User: The target is a PRELI/MSF1 domain-containing protein from Herpotrichiellaceae.

Target sequence: MKIFASSYTFDYSWEEVSTNNWRKYCPWNDKASHVLAVDTISRHVDADTGILRTERLITCKQNAPQWILTILGGDTTSYVYEVSYVDPKAKKVTMCSTNMTWSNLLECRETVVYQPASHEPHAKTEFKQEAKIVAMCGGWQKIRTKIEEASIERFRENAARGREGFEMVLEMSRRAFGEEREKMKMAQ

Starting binder: MSEKSKEILKEFNEIVEKEKDEETKKFLKELYKTLNEEEQETLVYMSKTIGPKKAIKLFKWAYGIN

Here is the predicted structure of the unmutated complex.
Amino acid sequence: MKIFASSYTFDYSWEEVSTNNWRKYCPWNDKASHVLAVDTISRHVDADTGILRTERLITCKQNAPQWILTILGGDTTSYVYEVSYVDPKAKKVTMCSTNMTWSNLLECRETVVYQPASHEPHAKTEFKQEAKIVAMCGGWQKIRTKIEEASIERFRENAARGREGFEMVLEMSRRAFGEEREKMKMAQ
Amino acid sequence: MSEKSKEILKEFNEIVEKEKDEETKKFLKELYKTLNEEEQETLVYMSKTIGPKKAIKLFKWAYGIN
Repeated sequence: MKIFASSYTFDYSWEEVSTNNWRKYCPWNDKASHVLAVDTISRHVDADTGILRTERLITCKQNAPQWILTILGGDTTSYVYEVSYVDPKAKKVTMCSTNMTWSNLLECRETVVYQPASHEPHAKTEFKQEAKIVAMCGGWQKIRTKIEEASIERFRENAARGREGFEMVLEMSRRAFGEEREKMKMAQ
Repeated sequence: MSEKSKEILKEFNEIVEKEKDEETKKFLKELYKTLNEEEQETLVYMSKTIGPKKAIKLFKWAYGIN
């Protein structure tokens, strides 16, 4: 098993982050061009806690590691299952995902958490990401290590791209919101 | 030979019998001989999961064999 972990601080409030998180896969986001489809399977607000739970199936054009391409062949479509929780009381967004494609060879489980940053919590959001990568080739220890190392390197690259794409969504949302407020002021 | 090893060998022989490519059969047999029990079980698992040719490609890739 290999673990990837990273953190980052967005210069955006938790409210900005949580309300825009659903838009990070939008077709106009150039950093999300590998995402072919996003399907909402279920969406439910827990009456007691107010927590919004959303299940999604994400279809990606996988730019797979070379070892997958060598073994499985060509470009492949991959499927990712994602469950998200928006907890407005705790000001916490939690996103858990796992690959549905190639799960017989590789399991990648990711957890992402968004919370107000300890420094400037009204203006900044802390992003924490962890991925656990397990190759499904048990007794082949050298092969397992090589698969996991290749997969974590690719995950790191995709994670950076995903973060950049979400920052662009947040910037565009802030600009659009500012323009709408100016229009409302002028209409008074 | 343990009962587990006998079962693994039985499954391995079935895989080899189903394989039509003689070069693949030869490589499987030679590889099996070099593996311990846990690795042999993995070879059988991988051959059933992705097919023997792809299992061999994975092994060759990991060990730098062309």

Model: Every structure and binding effect described here is computed, not measured.

User: What does T49→S do to the binder?

Model: Predicted binding is stronger. T49, in helix 3, rests against the target's loop residue N104, whereas S49 hydrogen-bonds to its backbone. Dropping the methyl may let the hydroxyl approach more easily. This becomes the working design.

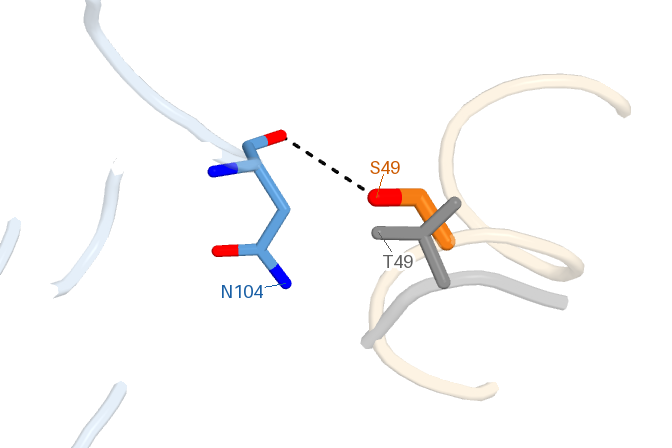
T49→S beside the target's N104, with the old side chain gray, the new one orange and target residues blue. Only one of the repeated predictions is pictured each time, with dashes for its possible hydrogen bonds; some don't hold up in repeat predictions, and the text doesn't count them.

User: What about E38→A + M46→L + I50→L + A62→V?

Model: The design comes out ahead in the prediction. In helix 3, A38 gives up a hydrogen bond to the target's Q141 backbone and only grazes G139 and W140. L46 keeps the contact with C137, and L50 reaches W102 as well as L105. In helix 4, V62 adds K142 to its contacts with W140 and I143, but loses a backbone hydrogen bond to K146. Nonpolar packing may fit better, though no single mutation can be credited. All four carry forward.

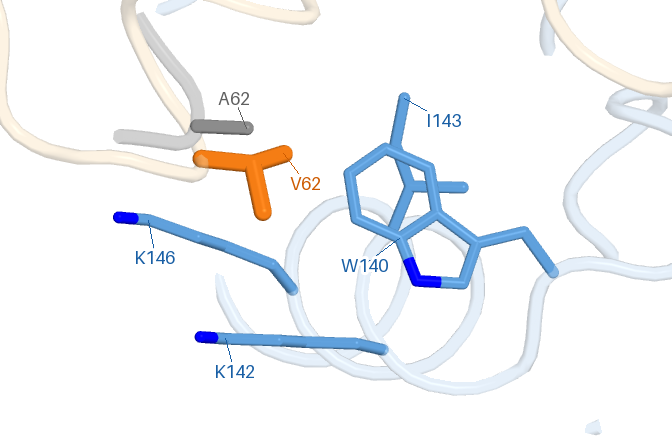
A62→V with the target's W140, K142, I143 and K146.

User: And E39→L + K57→W + Y63→L?

Model: It is a much poorer predicted binder, with no reliable placement on the target. In the working design, binder residues E39 and Y63 lie against the target's W140, and K57 against I71. Extra hydrophobicity is apparently not enough, but the responsible mutation is unclear.

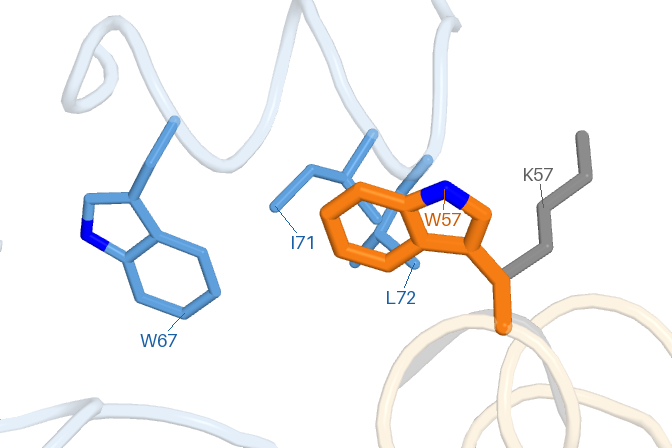
K57→W overlaid on the working design's pose, near the target's W67, I71 and L72.

User: How does T42→S fare?

Model: The modelled interaction gets stronger. Both side chains hydrogen-bond to the backbone of the target's C137, G139 and W140, a good use for a hydroxyl beside a loop. Serine loses the packing against C137, while the binder's F59 gains contact with I143. These shifts don't clearly explain the gain. S42 joins the working design.

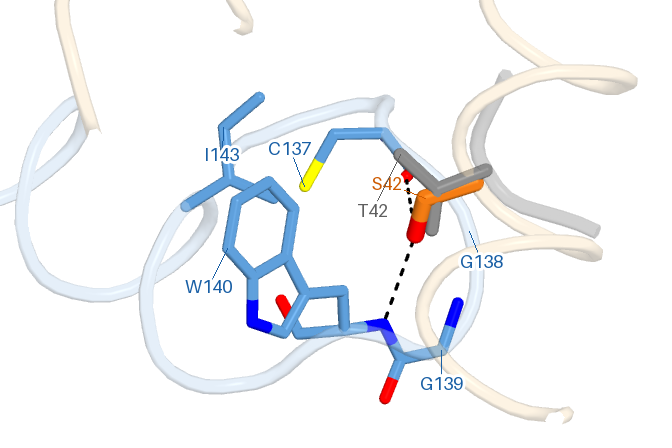
T42→S beside the target's C137, G138, G139, W140 and I143.

User: What happens with A55→T?

Model: Predicted binding is essentially unchanged. Neither residue at this helix 4 position touches the target consistently, so A55 stays.

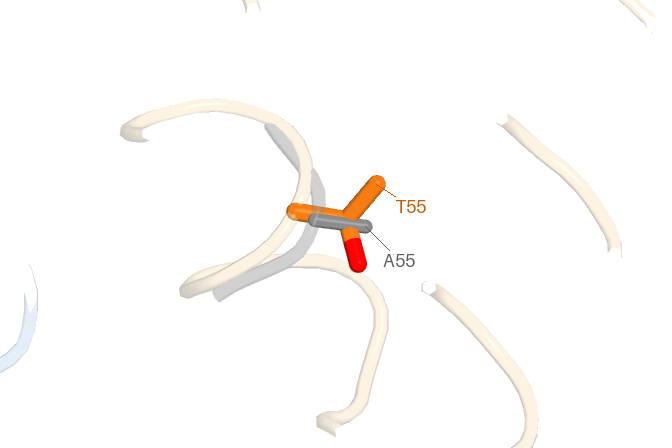
A55→T, with no target residue near enough to be drawn.

User: And S49→Q?

Model: It underperforms badly in silico. S49 now bonds to the target's N104 through its own backbone, and Q49 bonds to N104 through its side chain instead. Since serine also beats threonine here, the site probably favors a small residue, even over one that can still hydrogen-bond. S49 remains.

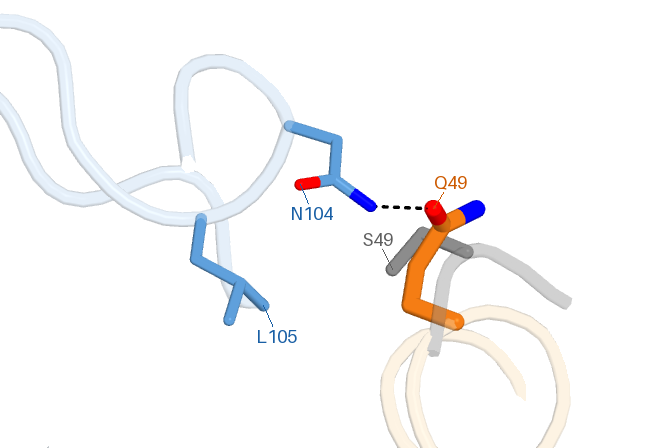
S49→Q next to the target's N104 and L105.

User: What about K29→I + K54→R + F59→V?

Model: This is a better predicted binder. Position 29, in helix 2, has no lasting target contact either way. R54 keeps lysine's packing against the target's L72 and adds a hydrogen bond to its backbone. V59 retains W140 but lets go of I143, while the binder's L31 and L35 now reach W140. A smaller residue at 59 may help the binder close around that ring, though the mutations aren't separated here. All three enter the working design.

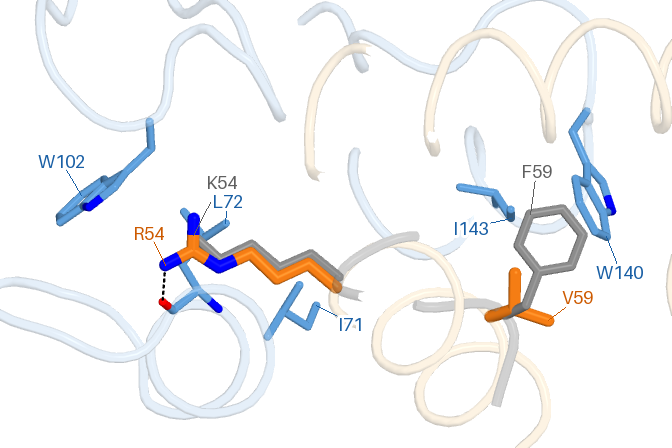
K54→R and F59→V with the target's I71, L72, W102, W140 and I143.

User: How about L43→A + K57→F + Y63→F?

Model: Predicted binding is far weaker. A43 hardly reaches the target's W140, which leucine covers, and F63 lacks the hydroxyl that lets Y63 hydrogen-bond to W140. F57 adds T70 to its I71 contact, but the binder's R54 loses L72. A looser grip on W140 is a plausible cause, and the set is dropped.

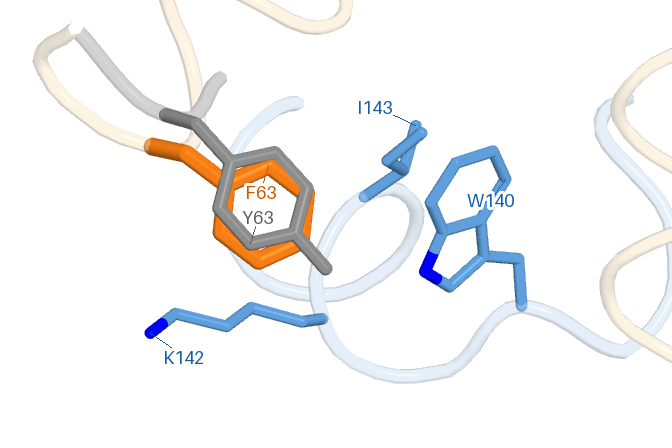
Y63→F near the target's W140, K142 and I143.

User: And E39→R + L43→Y + Y45→H + L50→M?

Model: It falls far behind in the prediction, with no dependable bound arrangement. In the working design, E39 and L43 touch the target's W140, Y45 touches C137, and L50 meets N104 and L105. Larger residues might crowd W140, but any of these helix 3 changes could contribute. None is kept.

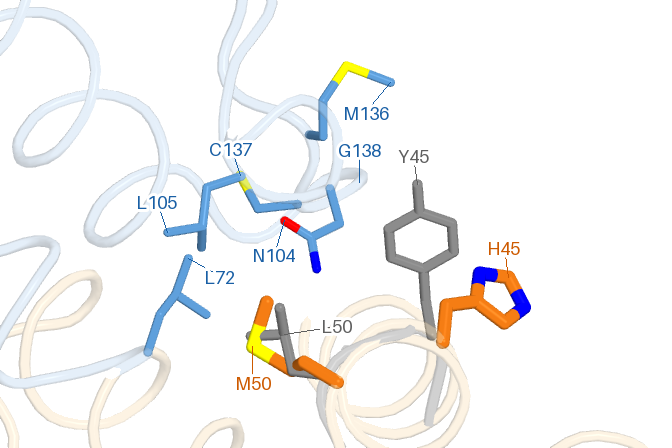
Y45→H and L50→M overlaid on the working design's pose, with the target's L72, N104, L105, M136, C137 and G138.

User: What does S42→T do at this point?

Model: It comes out about level in the prediction. Threonine keeps the same hydrogen bonds to the target's loop and regains C137 packing, while the binder's L58 loses I143 and I147. Serine's earlier advantage may depend on the surrounding residues. S42 stays.

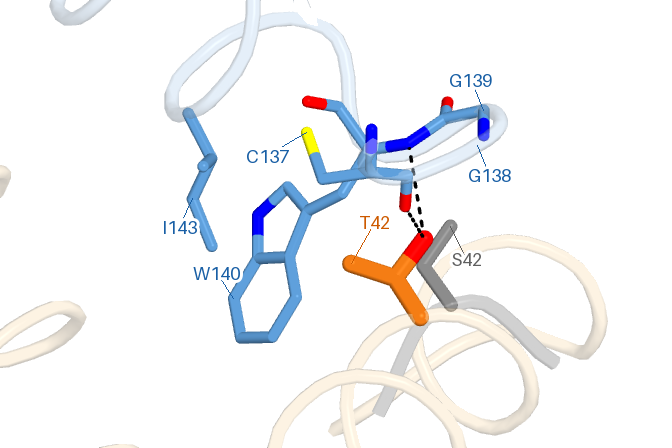
S42→T beside the target's C137, G138, G139, W140 and I143.

User: And E39→P?

Model: The modelled interaction gets much weaker, and the pose becomes uncertain. E39 lies against the target's W140 from helix 3. Proline has no backbone NH and restricts the chain, so it may distort this region as well as remove that contact. E39 is retained.

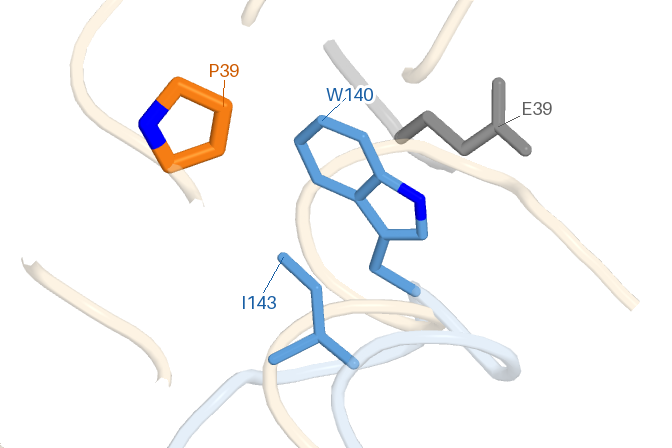
E39→P overlaid on the working design's pose, near the target's W140 and I143.

User: What about L31→V + S42→A + R54→H + W61→Q?

Model: The design underperforms heavily in silico and finds no convincing pose. It shortens L31 beside the target's W140, removes the loop-binding hydroxyl of S42, and replaces R54 at L72. It also puts a polar side chain where W61 spans W67, I71, K146, I147 and A150. These effects can't be untangled, and the working design stands.

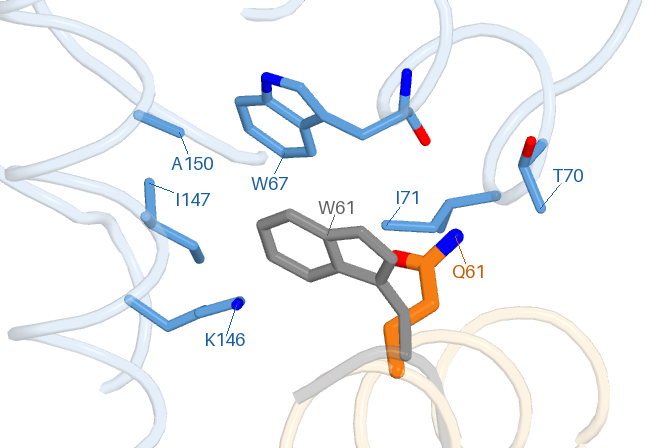
W61→Q overlaid on the working design's pose, with the target's W67, T70, I71, K146, I147 and A150.

User: And L35→K + E39→R + L50→V + L58→F?

Model: Predicted binding is much weaker, without a trustworthy pose. Two positive side chains replace residues touching the target's W140, and valine shortens the one at N104 and L105. A rigid ring replaces L58, which fits among I71, I143 and I147. Charge or shape could be responsible, and nothing carries forward.

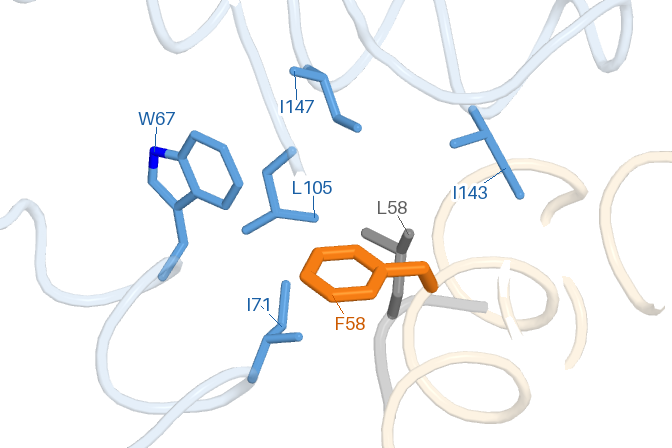
L58→F overlaid on the working design's pose, among the target's W67, I71, L105, I143 and I147.

User: How does R54→K fare?

Model: The modelled interaction holds steady. Lysine still lies against the target's L72 but loses the hydrogen bond to its backbone. That bond therefore seems dispensable, which suggests the earlier gain owed more to F59→V or K29→I. R54 stays.

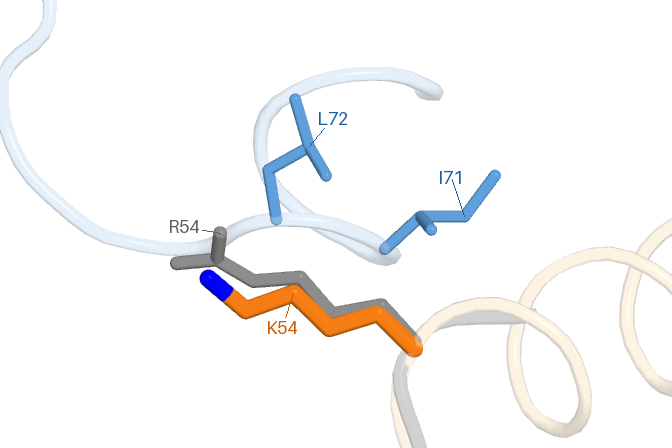
R54→K beside the target's I71 and L72.

User: What about W61→I?

Model: It is a poorer predicted binder. Isoleucine keeps the target's W67 and I71 but loses K146, I147 and A150, and the binder's R54 and L58 also shed contacts. Tryptophan's broad ring appears to bridge two helical stretches of the target that a smaller side chain cannot span. W61 remains.

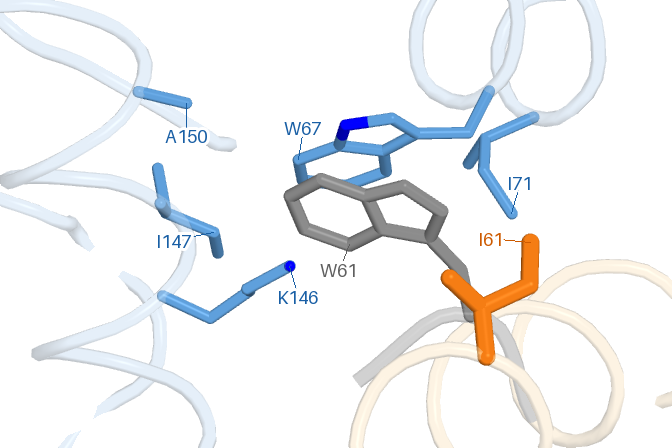
W61→I with the target's W67, I71, K146, I147 and A150.

User: And L58→M?

Model: It performs about the same in silico. Flexible methionine keeps leucine's contacts with the target's I71, I143 and I147 and adds W67 and L105. Leucine may already fill this nonpolar site well enough, and it stays.

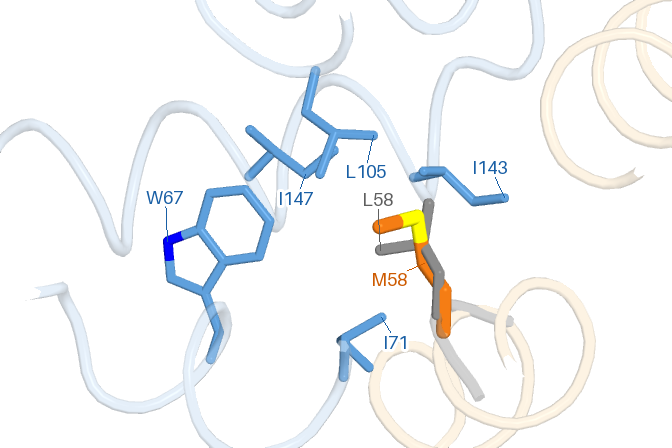
L58→M among the target's W67, I71, L105, I143 and I147.

User: What does V62→A do?

Model: Predicted binding barely moves. Alanine loses the target's K142 but keeps I143 and K146, so valine's extra bulk seems optional. V62 is kept.

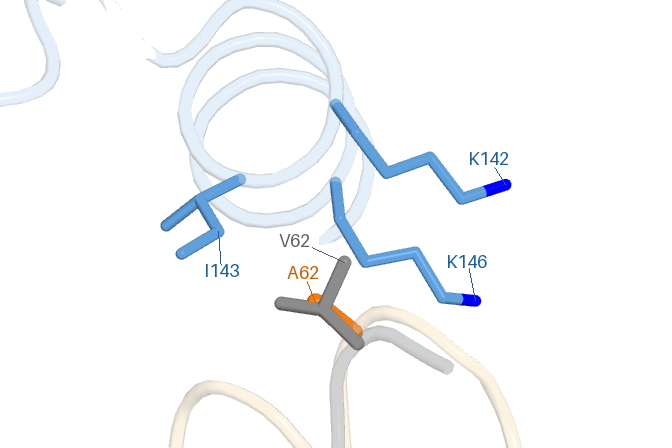
V62→A near the target's K142, I143 and K146.

User: Which design is best overall?

Model: The working design, carrying K29→I + E38→A + T42→S + M46→L + T49→S + I50→L + K54→R + F59→V + A62→V. It is a far better predicted binder than the start, with a confidently modelled interface.

Final binder: MSEKSKEILKEFNEIVEKEKDEETKKFLIELYKTLNEAEQESLVYLSKSLGPKRAIKLVKWVYGIN

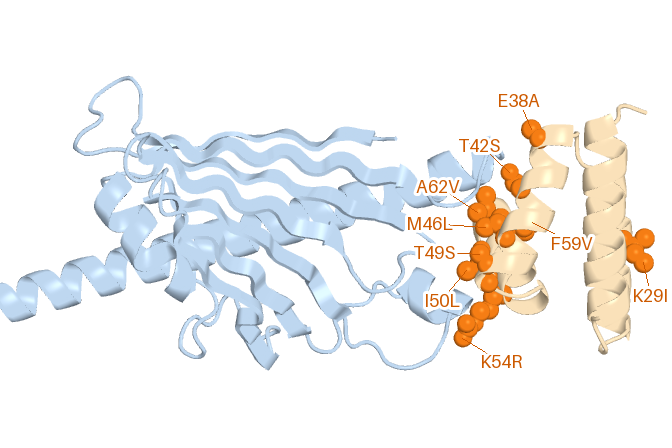
The final complex, with the target pale blue, the binder pale orange and side chains that differ from the start as orange spheres.

User: What does this target want from a binder?

Model: The predictions favor enclosing the target's W140, here with binder residues L31, L35, E39, L43, V59 and Y63, while a serine or threonine hydroxyl at 42 bonds to the loop's backbone. Alongside, Y45 and L46 cover the target's C137, and L50 meets N104 and L105, with a small serine preferred at binder position 49.

On the target's helical patch around W67, I71, I143 and I147, they favor a broad tryptophan at binder position 61 and leucine or methionine at 58. Position 54 accepts arginine or lysine, and 62 valine or alanine.

They disfavor proline at 39, glutamine at 49 and shrinking W61 to isoleucine. Other replacements of E39, L43, K57 or Y63 also call for caution, although those appear only in combinations, where no one mutation can be blamed.